The target is olivetolic acid cyclase, an enzyme of cannabinoid biosynthesis in Cannabis sativa. The site is a mostly helical surface that mixes nonpolar side chains with a few charged ones.

Target sequence: MAVKHLIVLKFKDEITEAQKEEFFKTYVNLVNIIPAMKDVYWGKDVTQKNKEEGYTHIVEVTFESVETIQDYIIHPAHVGFGDVYRSFWEKLLIFDYTPRK

Starting antibody Fv: VH: QVQLVQSGAEVKKPGASVKVSCKASGYNSNGAVLHWVRQAPGQGLEWMGWIFPVLGKTNYAQKVQGRVTMTADTSTSTAYMDLRSLRSDDTAVYYCARRGRNGGLDVWGQGTTVTVSS VL: DIVMTQTPLSLSVTPGQPASISCKSSQSLVDSDGTNRLYWYLQKPGQPPQLLIYEASNRFSGVPDRFSGSGSGTDFTLKISRVEAEDVGIYYCMQYVQTPLTFGQGTKVEIK

All the complexes described here are models, and every outcome is predicted from them rather than measured. Antibody residues carry H: for the heavy chain or L: for the light chain and are numbered sequentially along each; target residues have no prefix.

At the start, CDR-H2 reaches Glu22, Thr26 and Ile33 on one side of the site and Ala77, Gly80 and Val84 on the other. H:Arg99 forms a salt bridge with Asp83, as L:Asp31 does with Arg86. Each variant is built from and compared with the incumbent, the best design so far.

## Variant 1

The mutations are H:phenylalanine 52 to leucine and H:lysine 57 to leucine, both in CDR-H2. The phenylalanine rests on Ala77 and Gly80, while the lysine pairs with Glu22 and touches Val84.

The variant is slightly inferior by the score, so the start remains the incumbent. No reliable binding arrangement emerges, and the cost could lie in losing the ring, the charge or both.

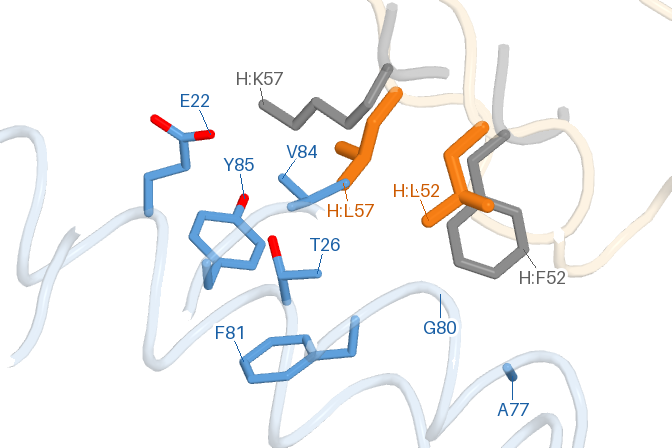
Leucines at H:52 and H:57 near Glu22, Ala77 and Val84, with old side chains gray, new ones orange and target residues blue. Dashes in these pictures mark polar contacts in a single prediction; the text counts only contacts that most of the models share.

## Variant 2

This variant combines H:alanine 32 to serine in CDR-H1 with H:leucine 55 to phenylalanine in CDR-H2. The alanine grazes Pro76, and the leucine lies against Thr26.

By the score it is about level with the incumbent, which stays. The serine still only grazes Pro76. H:Phe55 spreads across Thr26, Leu30 and Ile33, and H:Phe52 adds Val84, yet these extra contacts bring no evident gain.

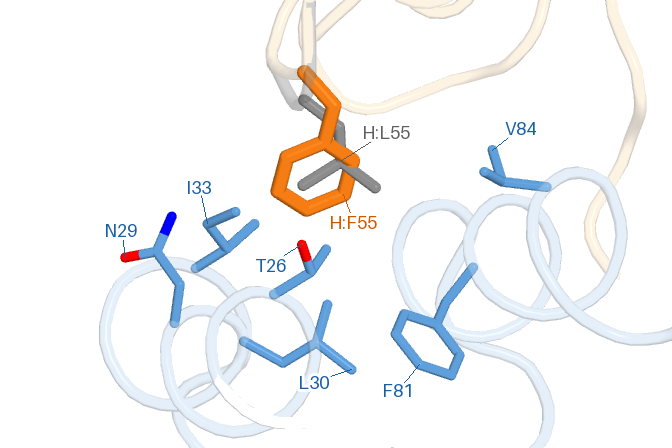
H:leucine 55 to phenylalanine, beside Thr26, Leu30 and Ile33.

## Variant 3

Here H:arginine 99 to leucine accompanies L:arginine 37 to leucine. H:Arg99, in CDR-H3, touches Val79 and pairs with Asp83, though it lies near the similarly charged Arg86. L:Arg37, in CDR-L1, has no consistent target contact.

The pair is inferior by the score and is dropped. The antibody cannot be placed with confidence; losing the Asp83 salt bridge is a plausible cause, but the mutations are not separated.

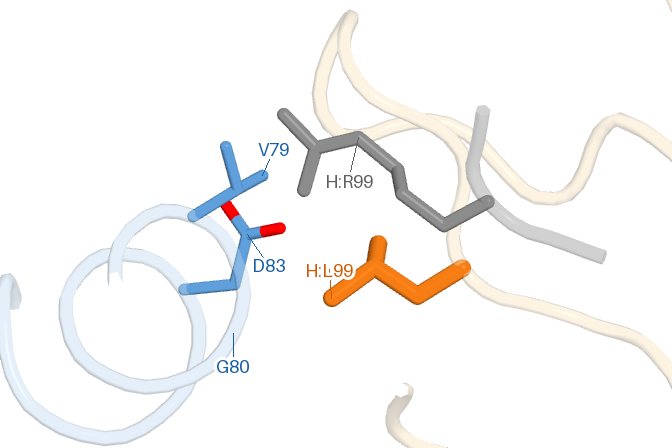
H:arginine 99 to leucine, with Val79, Gly80 and Asp83.

## Variant 4

A single mutation, H:phenylalanine 52 to tyrosine, adds a hydroxyl to the ring that covers Ala77 and Gly80.

The score is essentially unchanged, and phenylalanine stays. The antibody shifts, putting the tyrosine against Thr26 and Val84. H:Asn28 meets Ile33 while H:Val54 leaves it, and H:Gly31 loses its backbone hydrogen bond to Ala77. Gains and losses appear to cancel.

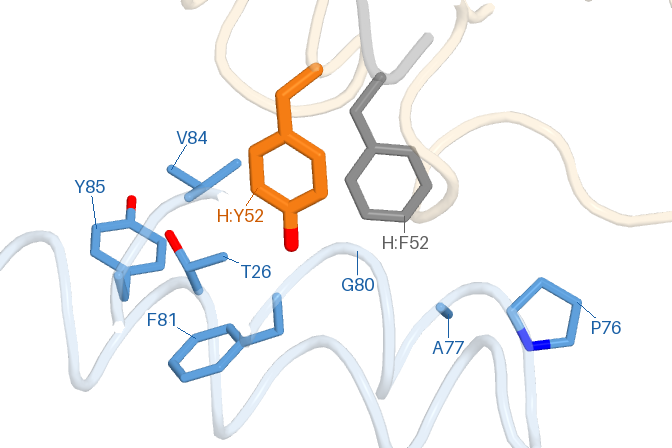
H:phenylalanine 52 to tyrosine, among Thr26, Ala77, Gly80 and Val84.

## Variant 5

H:valine 33 to leucine, in CDR-H1, is paired with H:leucine 55 to phenylalanine. The old residues touch Gly80 and Thr26, respectively.

This variant is far superior by the score and becomes the incumbent. H:Leu33 keeps Gly80 and reaches Asp83, while H:Phe55 covers Thr26, Asn29, Leu30 and Ile33. The larger side chains probably bury more surface, with the ring suiting a largely nonpolar patch. Since H:Phe55 brings no gain alongside H:Ser32 in variant 2, the credit here goes to the pair.

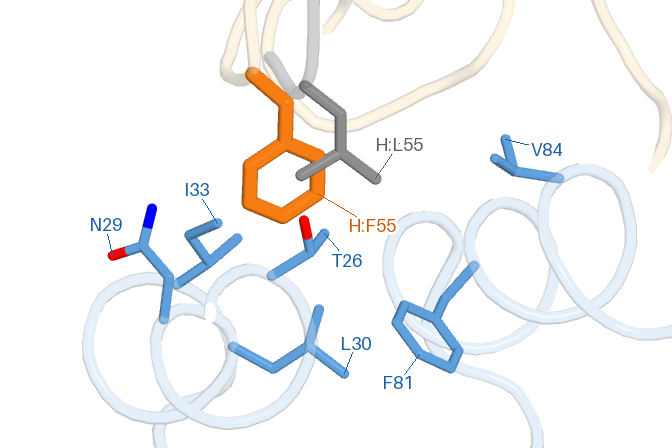
H:leucine 55 to phenylalanine, facing Thr26, Asn29, Leu30 and Ile33.

## Variant 6

Two neighbors change: H:valine 54 to tyrosine and H:phenylalanine 55 to asparagine. The valine touches Ile33, part of the patch under the phenylalanine.

By the score the result is inferior, and neither mutation is kept. H:Tyr54 meets Thr26 and Asn29, and H:Asn55 hydrogen bonds to Thr26 and Tyr85, but neither covers Leu30 or Ile33. The backbone bond to Ala77 also disappears. The new polar contacts seem a poor exchange for these losses.

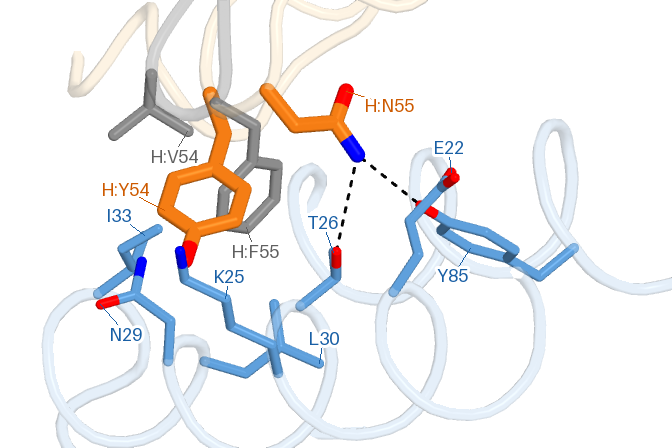
H:valine 54 to tyrosine and H:phenylalanine 55 to asparagine, near Thr26, Ile33 and Tyr85.

## Variant 7

Within CDR-H3, the mutations are H:arginine 99 to leucine and H:arginine 101 to tyrosine. The first arginine contacts Val79 and Asp83; the second only brushes Ile74.

The variant is far inferior by the score and is discarded. Without a dependable model of the complex, the cause is uncertain, though Asp83 again loses its charged partner.

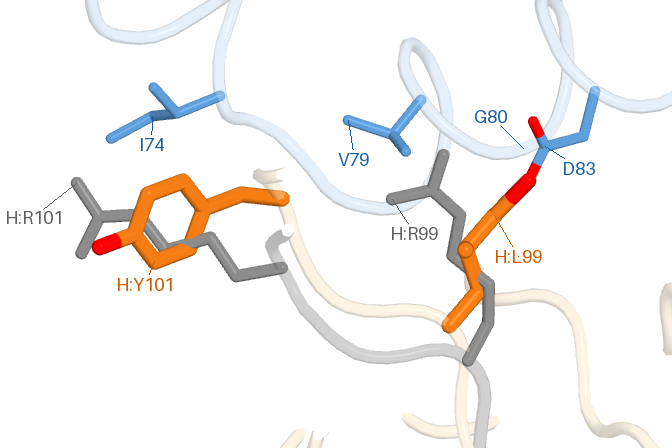
H:arginine 99 to leucine and H:arginine 101 to tyrosine, with Ile74, Val79 and Asp83.

## Variant 8

Now H:arginine 101 to tyrosine comes alone, replacing the side chain that brushes Ile74.

It is probably inferior by the score, so the incumbent holds. The tyrosine settles against Ile74, but L:Val97 loses a backbone hydrogen bond to Arg86, and L:Arg37 approaches that like charge. These changes may outweigh the packing. The steeper fall in variant 7 suggests that replacing H:Arg99 carries its own cost.

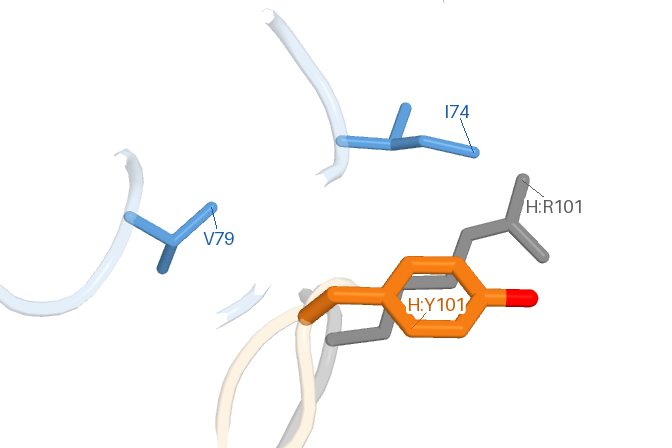
H:arginine 101 to tyrosine, beside Ile74 and Val79.

## Variant 9

H:alanine 32 to phenylalanine comes with H:phenylalanine 52 to leucine. The alanine scarcely reaches Pro76, while the old ring contacts Ala77, Gly80 and Val84.

The combination proves far inferior by the score and is set aside. Its placement is too uncertain to show contacts. Crowding at H:32 and lost packing at H:52 are both possible explanations.

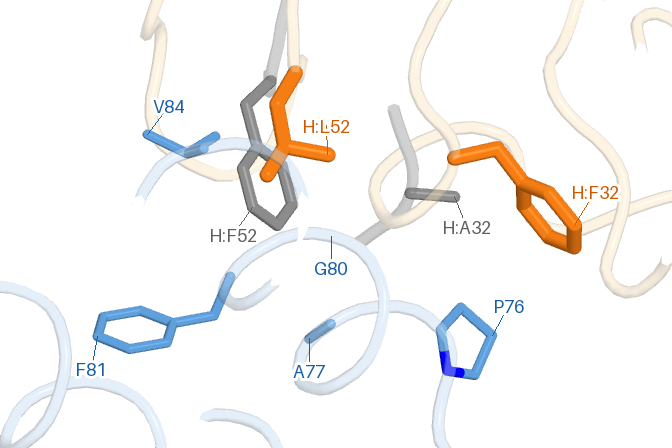
H:alanine 32 to phenylalanine and H:phenylalanine 52 to leucine, near Pro76, Ala77 and Gly80.

## Variant 10

This variant joins H:glycine 31 to tyrosine, in CDR-H1, with H:arginine 101 to tyrosine. The glycine makes a backbone-to-backbone hydrogen bond with Ala77, and the arginine skims Ile74.

The pair is superior by the score, and both mutations enter the incumbent. H:Tyr31 preserves the bond and lays its ring against Ile33 and His75, while H:Tyr101 meets Ile74. Because H:Tyr101 alone does not help in variant 8, the gain likely depends on H:Tyr31 covering surface that glycine cannot reach.

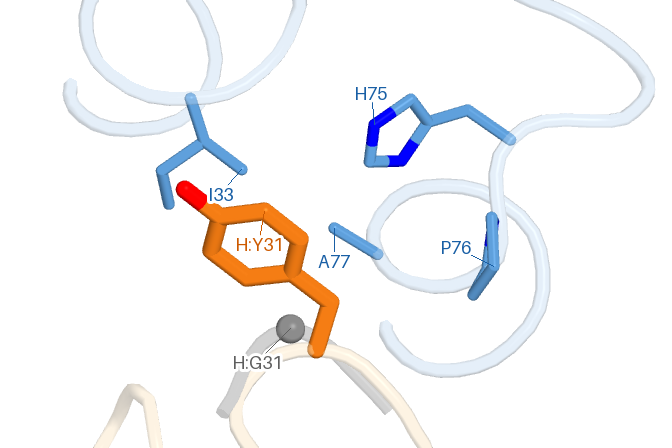
H:glycine 31 to tyrosine, with Ile33, His75, Pro76 and Ala77.

## Variant 11

The mutations are H:leucine 33 to valine and H:arginine 99 to leucine. Both old residues contact Asp83, with the leucine also on Gly80 and the arginine on Val79.

Inferior by the score, this variant is not retained. H:Val33 reaches only Gly80. H:Leu99 touches Asp83 without balancing its charge, and L:Tyr96 loses its hydrogen bond there. A carboxylate deprived of polar partners is a likely penalty.

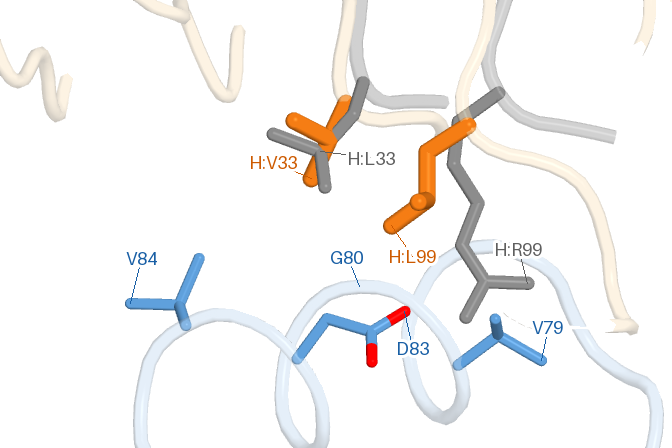
H:leucine 33 to valine and H:arginine 99 to leucine, around Val79, Gly80 and Asp83.

## Variant 12

H:phenylalanine 52 to tryptophan enlarges the ring lying on Ala77, Gly80 and Val84.

The result is slightly superior by the score and takes over as incumbent. H:Trp52 spans Thr26, Gly80, Phe81 and Val84, linking both sides of the site. H:Tyr31 gains packing on Pro76 and Ala77 but gives up its backbone bond, and H:Lys57 loses a hydrogen bond to Tyr85. That trade may explain why the gain is small.

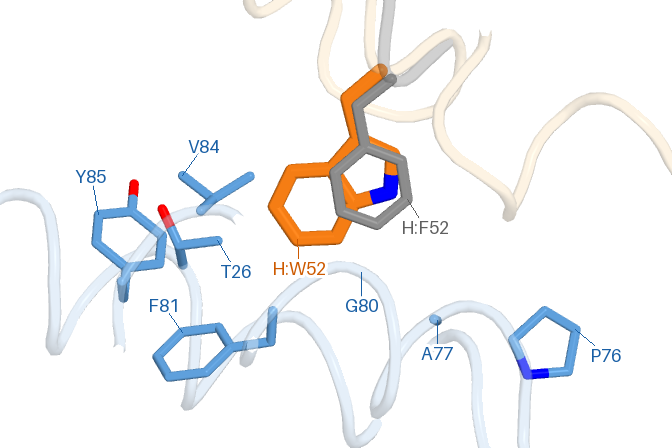
H:phenylalanine 52 to tryptophan, among Thr26, Gly80, Phe81 and Val84.

## Variant 13

Two rings are replaced: H:tyrosine 31 to methionine and H:tryptophan 52 to serine. The tyrosine covers Ile33 and His75 through Ala77; the tryptophan covers Thr26, Gly80, Phe81 and Val84.

The score hardly moves, and the incumbent stands. Methionine retains Ile33 and Pro76, while serine makes only glancing contact with Val84. H:Phe55 leaves Asn29 and Ile33 for Gly80 and Phe81, perhaps compensating for the missing tryptophan.

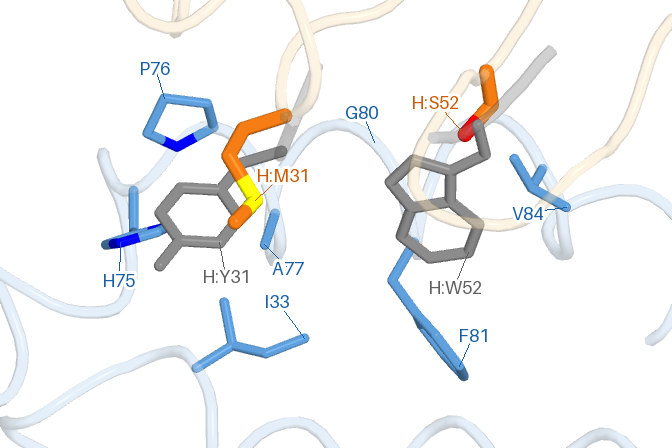
H:tyrosine 31 to methionine and H:tryptophan 52 to serine, near Ile33, Pro76, Phe81 and Val84.

## Variant 14

H:leucine 33 to valine and H:arginine 99 to leucine recur, now with H:Trp52 present. Here the old leucine touches Asp83 and Val84, and the arginine touches Val79 and pairs with Asp83.

The variant is probably inferior by the score and is not adopted. Both new residues contact Asp83, and the valine also meets Gly80. H:His35 gains a hydrogen bond to Asp83, which may partly replace the salt bridge.

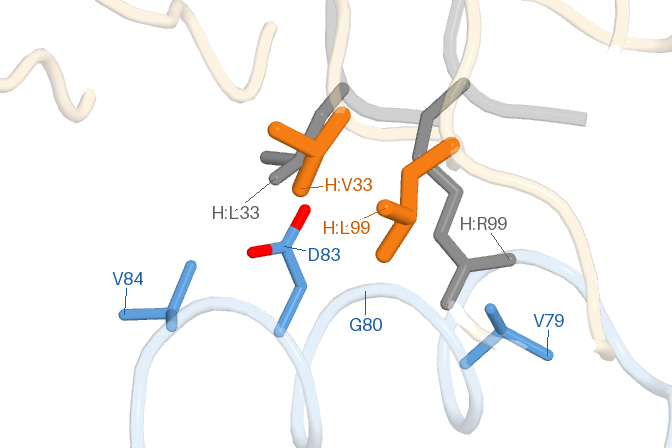
H:leucine 33 to valine and H:arginine 99 to leucine, with Gly80, Asp83 and Val84.

## Variant 15

H:arginine 99 to asparagine is combined with H:tyrosine 101 to valine. The arginine engages Val79 and Asp83, and the tyrosine rests on Ile74 and Val79.

By the score this is inferior, leaving the incumbent in place. Asparagine hydrogen bonds to Asp83, but L:Tyr96 loses its hold there, and valine hardly reaches Ile74 or Val79. A neutral hydrogen bond may be no substitute for a salt bridge, although the reduced packing could also be responsible.

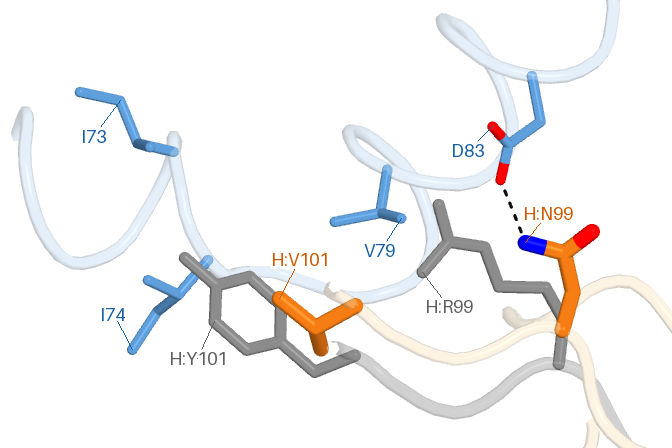
H:arginine 99 to asparagine and H:tyrosine 101 to valine, beside Ile74, Val79 and Asp83.

## Variant 16

The mutations are H:tyrosine 101 to tryptophan and, in CDR-L3, L:tyrosine 96 to tryptophan. H:Tyr101 touches Ile74 and Val79. L:Tyr96 lies against Asp83, hydrogen bonds to it and makes a backbone hydrogen bond with Arg86.

The variant roughly ties by the score, and both tyrosines stay. The tryptophans preserve these contacts except the hydrogen bond to Asp83, suggesting that other large rings can serve here.

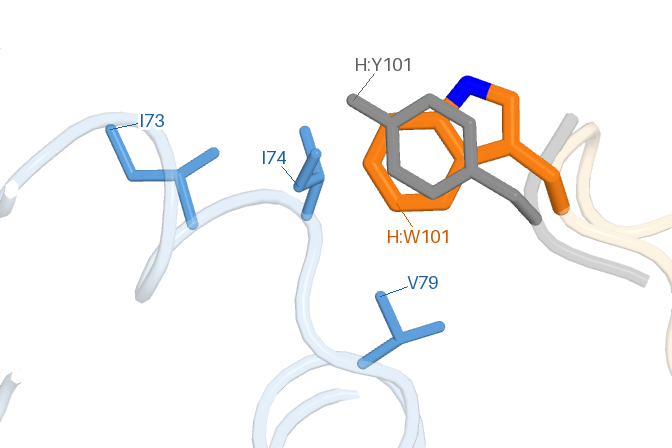
H:tyrosine 101 to tryptophan, with Ile73, Ile74 and Val79.

## Variant 17

H:tyrosine 31 to lysine accompanies L:tyrosine 96 to histidine. The former tyrosine covers Ile33 and His75 through Ala77; the latter engages Asp83 and Arg86.

The two designs are comparable by the score, so the incumbent continues. Lysine lies along Ile33 and His75 and hydrogen bonds to the Ile33 backbone, plausibly making up for the ring. Histidine keeps only the backbone bond with Arg86, again suggesting that the L:Tyr96 bond to Asp83 is dispensable.

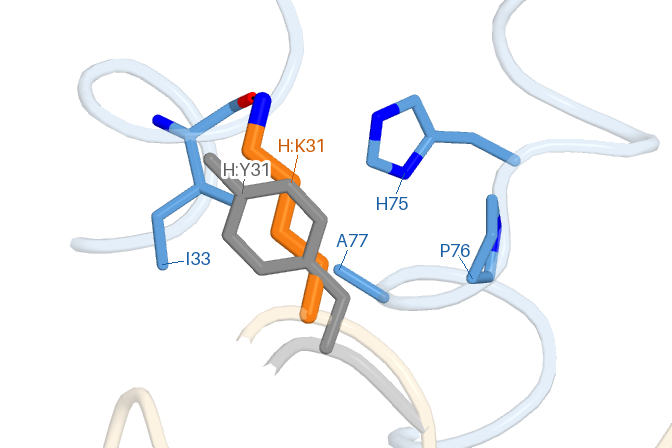
H:tyrosine 31 to lysine, near Ile33, His75, Pro76 and Ala77.

## Variant 18

The sole mutation is H:phenylalanine 55 to leucine, which restores the starting residue where the ring covers Thr26, Asn29, Leu30 and Ile33.

This is far inferior by the score, and phenylalanine is retained. Leucine merely skims Thr26 and Asn29, while H:Leu33 loses Val84 and H:Tyr101 loses Val79. The single change shows how much this design depends on H:Phe55, probably because leucine, although hydrophobic, is too small to cover the patch.

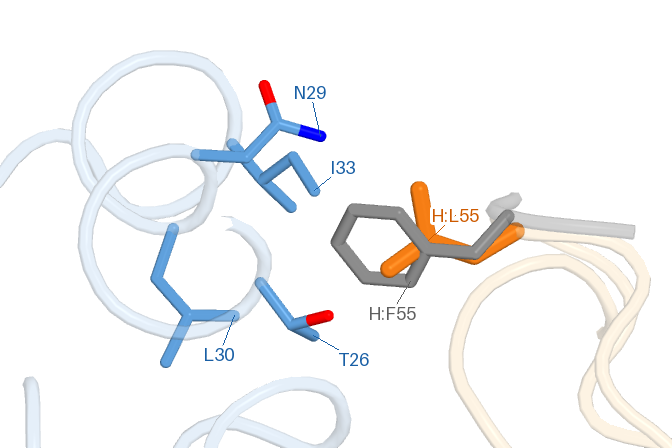
H:phenylalanine 55 to leucine, facing Thr26, Asn29, Leu30 and Ile33.

## The resulting design

The best design overall is variant 12: VH: QVQLVQSGAEVKKPGASVKVSCKASGYNSNYALLHWVRQAPGQGLEWMGWIWPVFGKTNYAQKVQGRVTMTADTSTSTAYMDLRSLRSDDTAVYYCARRGYNGGLDVWGQGTTVTVSS VL: DIVMTQTPLSLSVTPGQPASISCKSSQSLVDSDGTNRLYWYLQKPGQPPQLLIYEASNRFSGVPDRFSGSGSGTDFTLKISRVEAEDVGIYYCMQYVQTPLTFGQGTKVEIK

It carries H:Tyr31, H:Leu33, H:Trp52, H:Phe55 and H:Tyr101. It is far superior to the start by the score, and its interface is predicted with confidence.

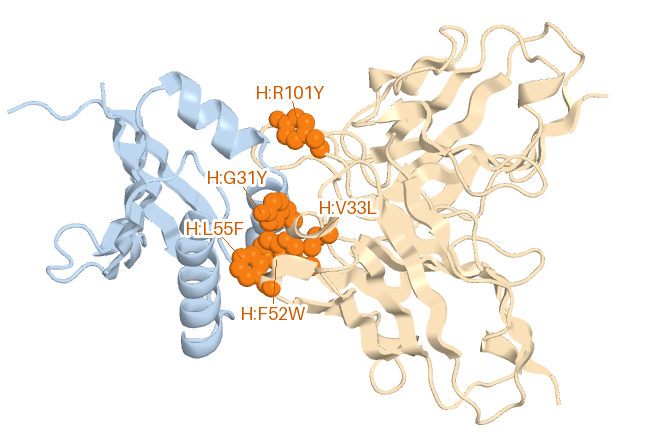
The whole final complex, with the target pale blue, the antibody pale orange and side chains that differ from the start as orange spheres.

## What this target wants

The predictions favor broad nonpolar coverage of the helices together with a charged partner for Asp83. The clearest preference is phenylalanine at H:55, over Thr26, Asn29, Leu30 and Ile33, accompanied by leucine at H:33 against Asp83 and Val84. Arginine is favored at H:99 despite nearby Arg86: every variant replacing it is inferior or probably so, although each includes another mutation.

Other positions appear more flexible. At H:31, the models favor a side chain long enough to reach Ile33, with methionine and lysine matching tyrosine in the combinations tried. Tryptophan has a slight edge over phenylalanine at H:52, though a variant with serine holds level as H:Phe55 shifts. Tyrosine or tryptophan serves at H:101, beside Ile74 and Val79, and L:96 accepts several rings. The best design also retains H:Trp50 on Val84, H:Val54 on Ile33 and H:Lys57 paired with Glu22, none of them tested alone.

The predictions argue most strongly against shrinking H:55 or removing the charge at H:99. Leucine at H:52 or H:57 and phenylalanine at H:32 also warrant caution, though the evidence comes only from paired mutations.